# Substitutions in an antibody Fv against sulfopyruvate decarboxylase subunit alpha

The target, from Sulfuriferula plumbiphila: MPDTMTKSMLRAGYDFFASVPCGMLSPIIRQVDITSRDRGLPHVLAPREDIALGVACGAFLAGRRPLVLMQNSGLGQSVNAIASLIKPFHLPISMVVSIRGYKGGDTEENRMMGEITKKLLDDMRVPTTILTTENVEQAVDWARAMTDTGMPCAILVTPHSLGGPSDAY

The starting antibody: VH: DVQLQESGPGLVKPSQSLSLTCSVTGYSITSNYDDSWIRQFPGNKLEWMGYIYDDGDTYFNPSLKSRFSITRDTSKNQFFLKLNSVTTEDTATYYCTRNRQYRLFNLFWGQGTSVTVSS VL: DIQLTQTTSSLSASLGDRVTISCRASQDILGLVNWYQQKPDGTVKLLIYYAKFLQSGVPSRFTASGSGRDYSLAISNLEQEDIATYFCQQKTFSRSTFGGGTKLEIK

The predicted pose of the binder on its target:
Amino acid sequence: MPDTMTKSMLRAGYDFFASVPCGMLSPIIRQVDITSRDRGLPHVLAPREDIALGVACGAFLAGRRPLVLMQNSGLGQSVNAIASLIKPFHLPISMVVSIRGYKGGDTEENRMMGEITKKLLDDMRVPTTILTTENVEQAVDWARAMTDTGMPCAILVTPHSLGGPSDAY
Amino acid sequence: DVQLQESGPGLVKPSQSLSLTCSVTGYSITSNYDDSWIRQFPGNKLEWMGYIYDDGDTYFNPSLKSRFSITRDTSKNQFFLKLNSVTTEDTATYYCTRNRQYRLFNLFWGQGTSVTVSS
Amino acid sequence: DIQLTQTTSSLSASLGDRVTISCRASQDILGLVNWYQQKPDGTVKLLIYYAKFLQSGVPSRFTASGSGRDYSLAISNLEQEDIATYFCQQKTFSRSTFGGGTKLEIK
């Protein structure tokens, strides 16, 4: 799946990547790093999610098509960047957001963000879709289509997206 | 305005190859294009056949397998369809399209050319 | 492969009517559905892209909506020029599928 997703990102024309290291996205981030190096494309490792989004905004203004890989725990600190920069100035950043705490089964500090990640994005009117084992290529194509209309968007990665148990979410 | 025009034979015998040309005129976009072929069978069913990106990558409808190819002559602003080993089931109206590479719709369509496969 | 079904193959309506044409996908297609008009002479025109965005030059009496697997095109205040066959499409960067079409006739 990480290889398929990364190939889909390149096919969709993403040519700049910014990542915040996280366990859940580690296989995808690693594959992005390998493939971007092979293609001579930038991949920036950022220390915080709001910084990754800021770097991506700069890359977009410079003519790149950026994609950001981040954990939901950093989404809270990114609300200002999304609500006050990305949305109102139509900076169409594509995000891949892992959801720690999604439907339980995680550490206590991830519970609240797991419950509210999608709600928070919905409140900011950021289109979202959930990554599944069956829709990897379609979800990436969707993200590029959303940003071509001038909208930021988020692909949500759950434990089920990575081949975990099915759930009712 | 961009204009597309299909040309080629209207009648082809079974087992032969079908070749069509799409000529593009008017306003020209110089990069990040896809070019594609779509056909319409008797009874109105539309089927995309495949497309070619400006870097030369191609994607084909699995139903056509290895019978179908797209090529391009950018110096003449033309692209081509070749369909090998045709049968009467390939009788259709053939449309060419061009769109910006990262759009998930078909904006510019040719007028369509009718092709009959008959002995 | 994703399949698109337009269960109504033909429709008759009167001038000034409002009609709705449905398109159902075999799976969630994330709003990535487009609508085309094919005139009787074979001319094809994009009407609406990504489920809801009106293409430039298309009259505002054309609207569309839907999500998940279920999508529709609505035509208000029908005019004679709306006699056509209407197709839904889903497209990815590697594949495309069309619905079977809905032919609209004016009584």
């Amino acid at each position: 799946m990480p290889d398929t997703m990364t190939k889909s990102m390149l096919r969709a024309g993403y040519d700049f990547f910014a990542s915040v290291p996280c366990g859940m996205l580690s296989p995808i981030i690693r594959q992005v790093d390998i493939t971007s190096r092979d293609r001579g494309l930038p991949h920036v490792l950022a220390p915080r999610e709001d910084i990754a989004l800021g770097v991506a905004c700069g890359a977009f203004l410079a003519g790149r098509r950026p994609l950001v890989l981040m954990q939901n725990s950093g989404l809270g600190q990114s609300v200002n960047a999304i609500a006050s920069l990305i949305k109102p100035f139509h900076l169409p950043i594509s995000m891949v957001v892992s959801i720690r705490g999604y439907k339980g089964g995680d550490t206590e500090e991830n519970r609240m963000m797991g419950e509210i990640t999608k709600k928070l994005l919905d409140d900011m009117r950021v289109p979202t879709t959930i990554l599944t084992t069956e829709n990897v290529e379609q979800a990436v194509d969707w993200a590029r289509a959303m940003t071509d209309t001038g909208m930021p968007c988020a692909i949500l990665v759950t434990p089920h997206s990575l081949g975990g148990p099915s759930d009712a979410y | 305005d961009v204009q597309l025009q299909e040309s080629g034979p209207g009648l082809v015998k079974p087992s032969q190859s079908l070749s069509l040309t799409c000529s593009v005129t008017g306003y020209s976009i110089t990069s990040n294009y896809d070019d594609s072929w779509i056909r319409q069978f008797p009874g109105n069913k539309l089927e995309w056949m495949g497309y070619i990106y400006d870097d030369g990558d191609t994607y084909f409808n699995p139903s056509l397998k290895s019978r179908f190819s797209i090529t391009r002559d950018t110096s003449k602003n033309q692209f081509f369809l070749k369909l090998n080993s045709v049968t009467t089931e390939d009788t259709a109206t053939y449309y060419c399209t061009r769109n910006r590479q990262y759009r998930l719709f078909n904006l510019f369509w040719g007028q369509g050319t009718s092709v009959t496969v008959s002995s | 492969d994703i399949q698109l079904t337009q269960t109504t193959s033909s429709l008759s309506a009167s001038l000034g009517d409002r009609v709705t044409i449905s398109c159902r996908a075999s799976q969630d297609i994330l709003g990535l559905v487009n609508w085309y008009q094919q005139k009787p002479d074979g001319t094809v025109k994009l009407l609406i892209y990504y489920a809801k965005f009106l293409q430039s030059g298309v009259p505002s009496r054309f609207t569309a909506s839907g999500s998940g697997r279920d999508y529709s095109l609505a035509i208000s205040n029908l005019e004679q020029e709306d006699i056509a066959t209407y197709f839904c499409q889903q497209k990815t960067f590697s594949r495309s599928t069309f619905g079977g079409g809905t032919k609209l006739e004016i009584k």

Our site on sulfopyruvate decarboxylase subunit alpha was mostly helical, spanning Leu10 to Ala12 and a face running from Glu137 to Thr149, with Gly13 in a loop and Thr129 on a strand. Antibody residues are labelled heavy or light and numbered sequentially along each chain; all others belong to the target. Every structure and binding outcome here was computed, not measured.

## Light p.Gln27Ser + light p.Ser94Tyr

This candidate showed essentially unchanged predicted binding. Light Ser27 gave up a faint contact with Gln138, while light Tyr94 packed against Arg11 and Glu137, which serine had only grazed. Arg11 also gained salt bridges to heavy Asp55 and Asp57 but lost heavy Tyr59. The extra contacts brought no net benefit.

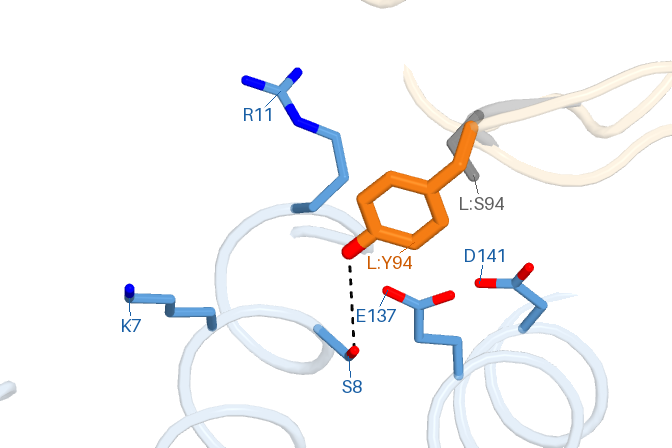
Light p.Ser94Tyr near Arg11 and Glu137, with the old side chain gray, the new one orange and target residues blue. Here and below, any dashes link polar atoms that lie close in one sampled model; the text counts only contacts that most of the models share.

## Light p.Leu30Phe

This one looked like a worse binder in the model than the best design so far. In CDR-L1, light Leu30 had packed against Thr129, Gln138 and Trp142, with a backbone hydrogen bond to Trp142. Phenylalanine lost that bond and the Thr129 contact, suggesting that a flat ring fitted less well than a branched chain.

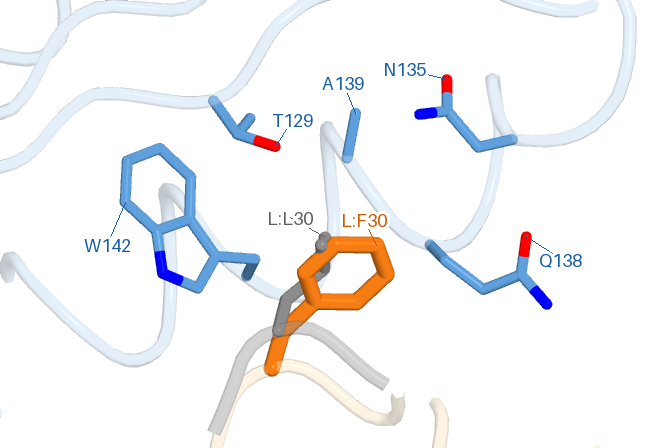
Light p.Leu30Phe with Thr129, Gln138 and Trp142.

## Heavy p.Tyr102Ile + light p.Asp28His

Set against the best design so far, this candidate was a roughly equivalent predicted binder. In CDR-H3, heavy Tyr102 had rested on Ala12, Gly13 and Arg144; isoleucine traded that packing for a backbone hydrogen bond to Arg144. Light position 28 barely reached Gln138 either way.

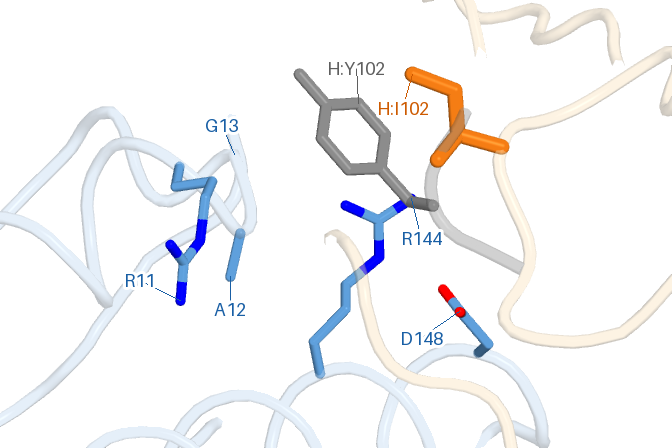
Heavy p.Tyr102Ile with Ala12, Gly13 and Arg144.

## Light p.Thr92His

Here the computation gave weaker binding. Light Thr92, in CDR-L3, had only brushed Asp141. Histidine hydrogen-bonded to it, but neighbouring light Phe93 lost its packing on Arg144. The larger side chain may have disturbed the loop more than the bond was worth.

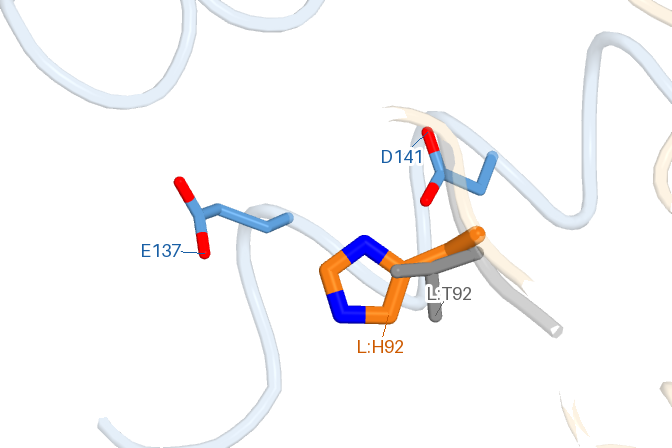
Light p.Thr92His with Glu137 and Asp141.

## Light p.Thr92Lys

With lysine there, the predicted advantage went to the best design so far, by a wide margin. A positive charge beside Asp141 might seem attractive, yet the model could not place the antibody reliably. Together with histidine, this suggested limited room at that position.

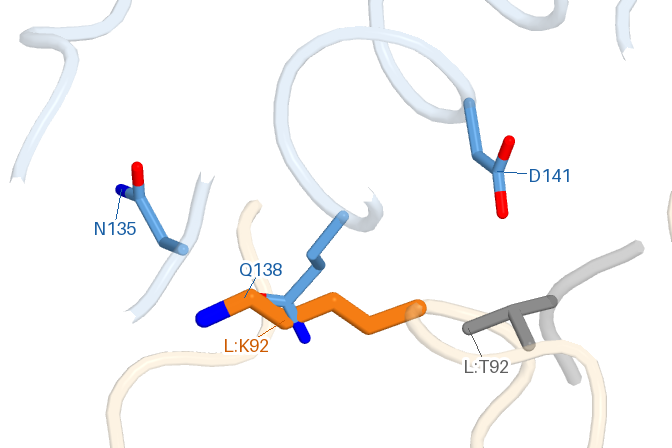
Light p.Thr92Lys laid onto the earlier design's pose, with Gln138 and Asp141.

## Light p.Leu32Trp

Introducing this substitution severely impaired predicted binding. Light Leu32 had packed on Trp142, and with tryptophan no dependable pose emerged. The double ring was plausibly too bulky to sit against the helix.

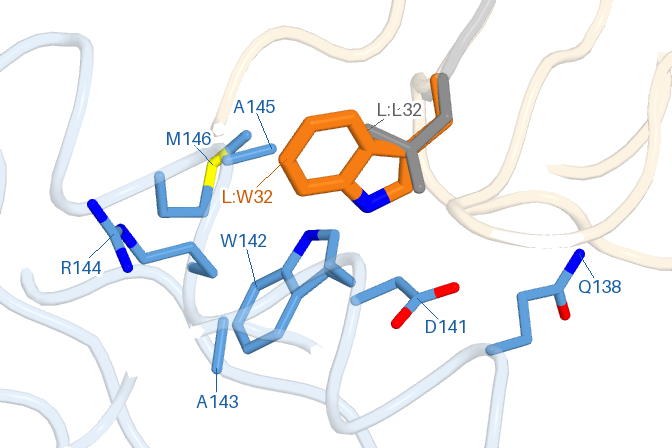
Light p.Leu32Trp laid onto the earlier design's pose, with Asp141, Trp142 and Ala145.

## Light p.Ile29Leu

This candidate showed about the same predicted binding. Both isomers made only glancing contact with Gln138, so moving the side chain's branch changed little at the interface.

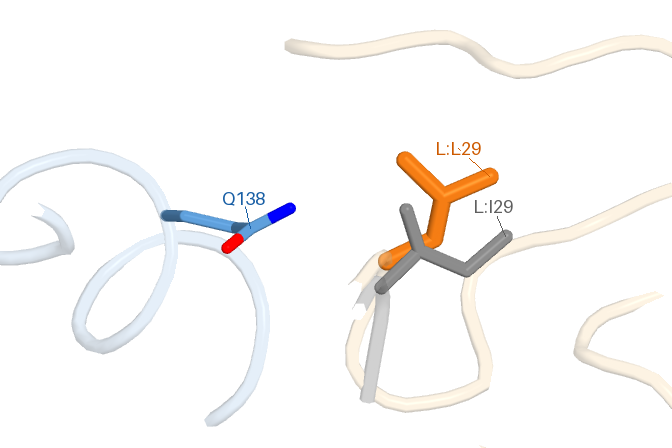
Light p.Ile29Leu with Gln138.

## Heavy p.Tyr59Val + light p.Tyr50Lys

This pair looked like a far worse binder in the model. Heavy Tyr59 had packed on Arg11, and light Tyr50, in CDR-L2, on Ala145 and Thr149. With both rings gone, no trustworthy pose remained. Lysine beside small, uncharged residues may have been costly, but the two substitutions could not be separated.

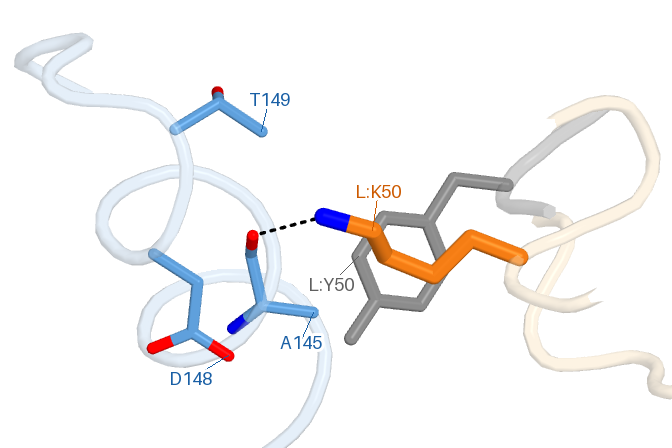
Light p.Tyr50Lys with Ala145, Asp148 and Thr149.

## Light p.Leu30Glu

Against the best design so far, this was a much weaker predicted binder. Glutamate hydrogen-bonded to Thr129 and still touched Trp142, but lost the backbone bond and the Gln138 packing. Heavy Tyr59 and light Phe93 also shed contacts. A carboxylate probably suited this greasy spot poorly, especially near a helix carrying Glu137 and Asp141.

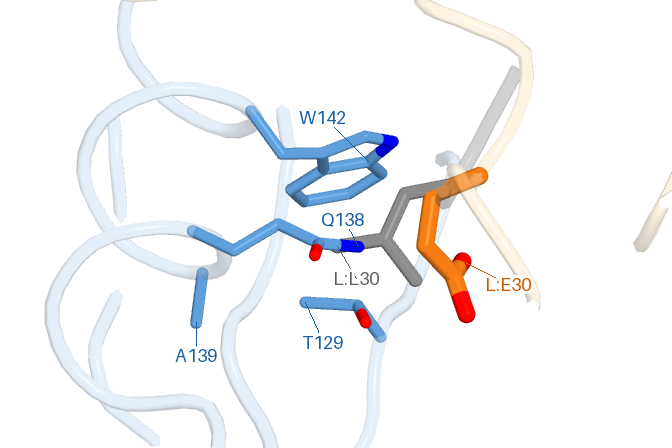
Light p.Leu30Glu with Thr129, Gln138 and Trp142.

## Light p.Tyr50Asn + light p.Ser94Thr

The computation gave essentially unaltered binding. Light Asn50 left Thr149 and only skimmed Ala145. Meanwhile, light Thr94 packed against and hydrogen-bonded to Glu137, and heavy Asp55 and Asp57 formed salt bridges with Arg11. Gains may have offset losses, or neither mattered much.

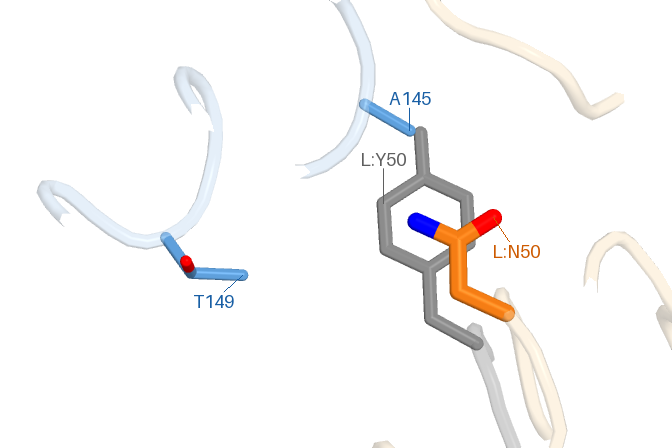
Light p.Tyr50Asn with Ala145 and Thr149.

## Light p.Tyr50Ser + light p.Ser94Ala

This predicted comparison strongly favored the best design so far. Light Ser50 held no lasting target contact, and light Ala94 packed on Arg11 but had no hydroxyl to offer Glu137. Shrinking both side chains may have removed too much, though neither could be blamed alone.

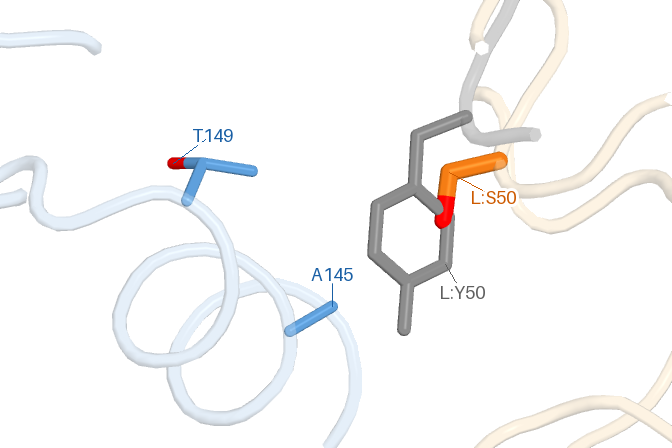
Light p.Tyr50Ser with Ala145 and Thr149.

## Light p.Asp28His + light p.Leu30Tyr

Together, these substitutions impaired predicted binding. Light position 28 stayed at the fringe of Gln138. Light Tyr30 gained a hydrogen bond to Asn135 but, like phenylalanine, lost the Thr129 packing and the backbone bond to Trp142. That parallel made the ring the likelier cause.

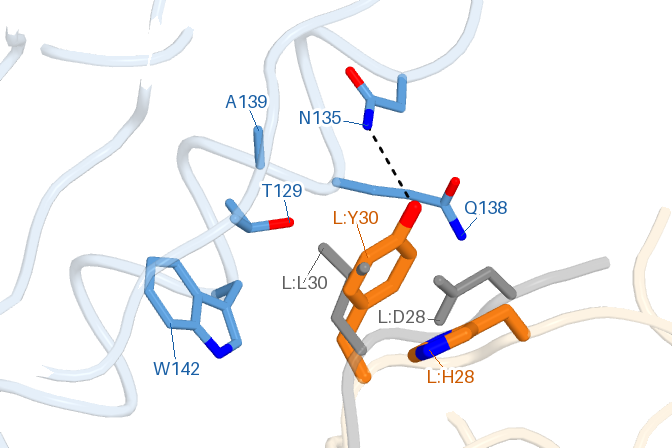
Light p.Leu30Tyr and light p.Asp28His with Asn135, Gln138 and Trp142.

## Light p.Ile29Thr

This candidate showed no real change in predicted binding. Threonine, smaller and more polar, just grazed Gln138 as isoleucine had, again suggesting that the target asked little of this position.

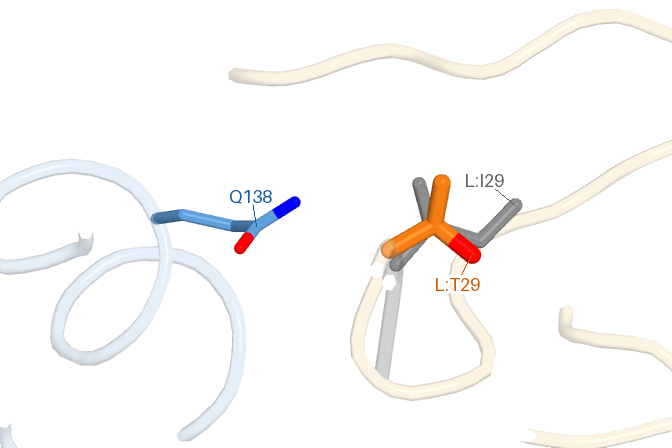
Light p.Ile29Thr with Gln138.

## Heavy p.Tyr59Asp + light p.Phe53His

This candidate looked like a better binder in the model and became the best design so far, with both substitutions carried forward. Heavy Asp59 gave up tyrosine's packing on Arg11 and made no stable contact, while light His53 kept phenylalanine's packing on Thr149. Heavy Arg103 now packed on Asp148, though close to the like-charged Arg144, and light Leu32 reached Asp141.

Those shifts had also appeared in candidates that did not improve, so the contacts left the gain unexplained. Extra negative charge near Arg11, or a more polar ring beside Thr149, might have helped.

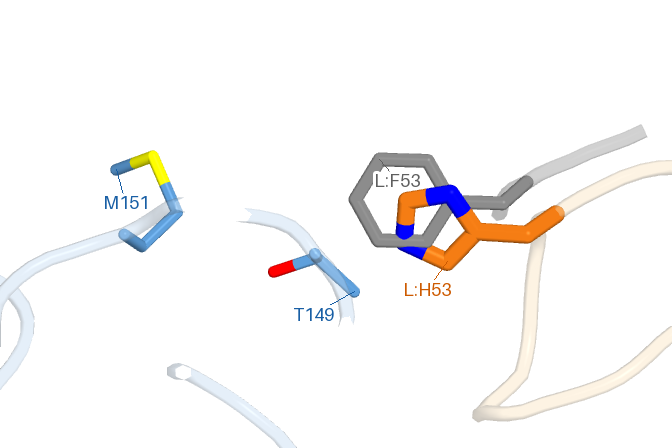
Light p.Phe53His with Thr149 and Met151.

## Light p.Tyr50Val

Set against the new best design, this was a roughly equivalent predicted binder. Light Tyr50 had packed on Ala145 and Thr149 and, in this background, hydrogen-bonded to Asp148; valine barely reached Ala145. Heavy Arg103 lost its salt bridge to Asp148, while light Arg95 gained one to Glu137, and light Leu32 and Thr92 packed on Gln138. The tyrosine was apparently dispensable when contacts could shift along the helix.

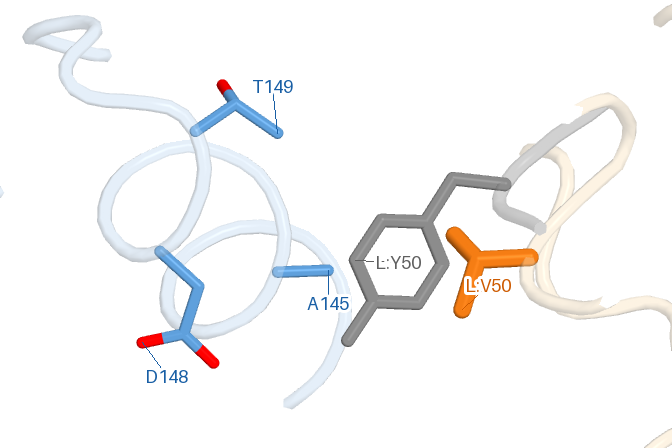
Light p.Tyr50Val with Ala145, Asp148 and Thr149.

## Heavy p.Asp55Asn + light p.Tyr50Glu

The computation gave far weaker binding, with no credible pose. Heavy Asn55 removed a negative charge that had lightly touched Arg11, and light Glu50 put one where tyrosine had bonded to Asp148. Lost attraction and new repulsion were both plausible, and neither was tested alone.

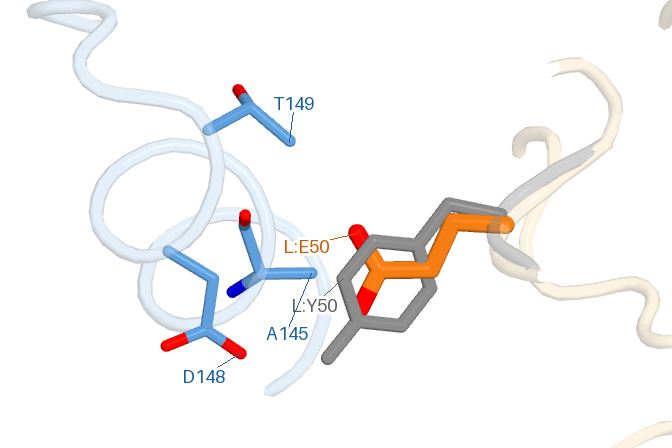
Light p.Tyr50Glu laid onto the earlier design's pose, with Ala145, Asp148 and Thr149.

## Light p.Phe93Gly

Here the predicted advantage went to the candidate, and the substitution was kept. In CDR-L3, light Phe93 had packed on Arg11, Ala12, Asp141 and Arg144. Glycine surrendered all of that but retained the backbone hydrogen bond to Asp141. Light Thr92 gained packing on Gln138, while light Tyr50 lost its bond to Asp148. Removing the ring may have relieved crowding or let the loop settle more comfortably.

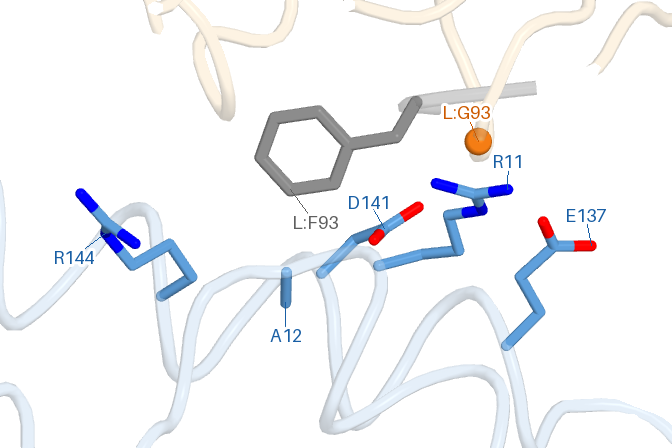
Light p.Phe93Gly with Arg11, Ala12, Asp141 and Arg144.

## The resulting design

The best design overall carried heavy p.Tyr59Asp + light p.Phe53His + light p.Phe93Gly. It was predicted to bind better than the start, with a confidently modelled interface.

Its sequence: VH: DVQLQESGPGLVKPSQSLSLTCSVTGYSITSNYDDSWIRQFPGNKLEWMGYIYDDGDTDFNPSLKSRFSITRDTSKNQFFLKLNSVTTEDTATYYCTRNRQYRLFNLFWGQGTSVTVSS VL: DIQLTQTTSSLSASLGDRVTISCRASQDILGLVNWYQQKPDGTVKLLIYYAKHLQSGVPSRFTASGSGRDYSLAISNLEQEDIATYFCQQKTGSRSTFGGGTKLEIK

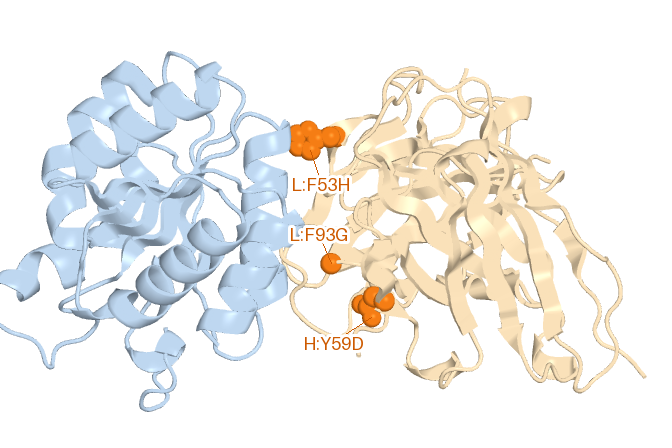
The whole final complex, with the target pale blue, the antibody pale orange and side chains differing from the start as orange spheres.

## What the target wanted

The predictions favored medium-sized aliphatic side chains against Trp142. Leucine at light 30 outperformed rings and a negative charge, and leucine at light 32 far outperformed tryptophan. Near Asp141 they favored a compact CDR-L3, with threonine rather than histidine or lysine at light 92, and glycine at light 93 bonding through its backbone.

In the final model, acidic heavy Asp55 and Asp57 formed salt bridges with Arg11, supported by packing from heavy Tyr53 and Tyr102. Heavy Leu104 rested on Asp141, heavy Arg103 paired with Asp148, and light His53 met Thr149. Histidine there was favored together with heavy Asp59, their separate contributions unknown.

Light 29 and heavy 102 tolerated the changes tried. Light 50 accepted valine, but lysine, glutamate and serine there all belonged to pairs with much weaker predicted binding and warranted caution. Above all, the predictions argued against extra bulk beside Asp141 and Trp142, even when it bought a new hydrogen bond.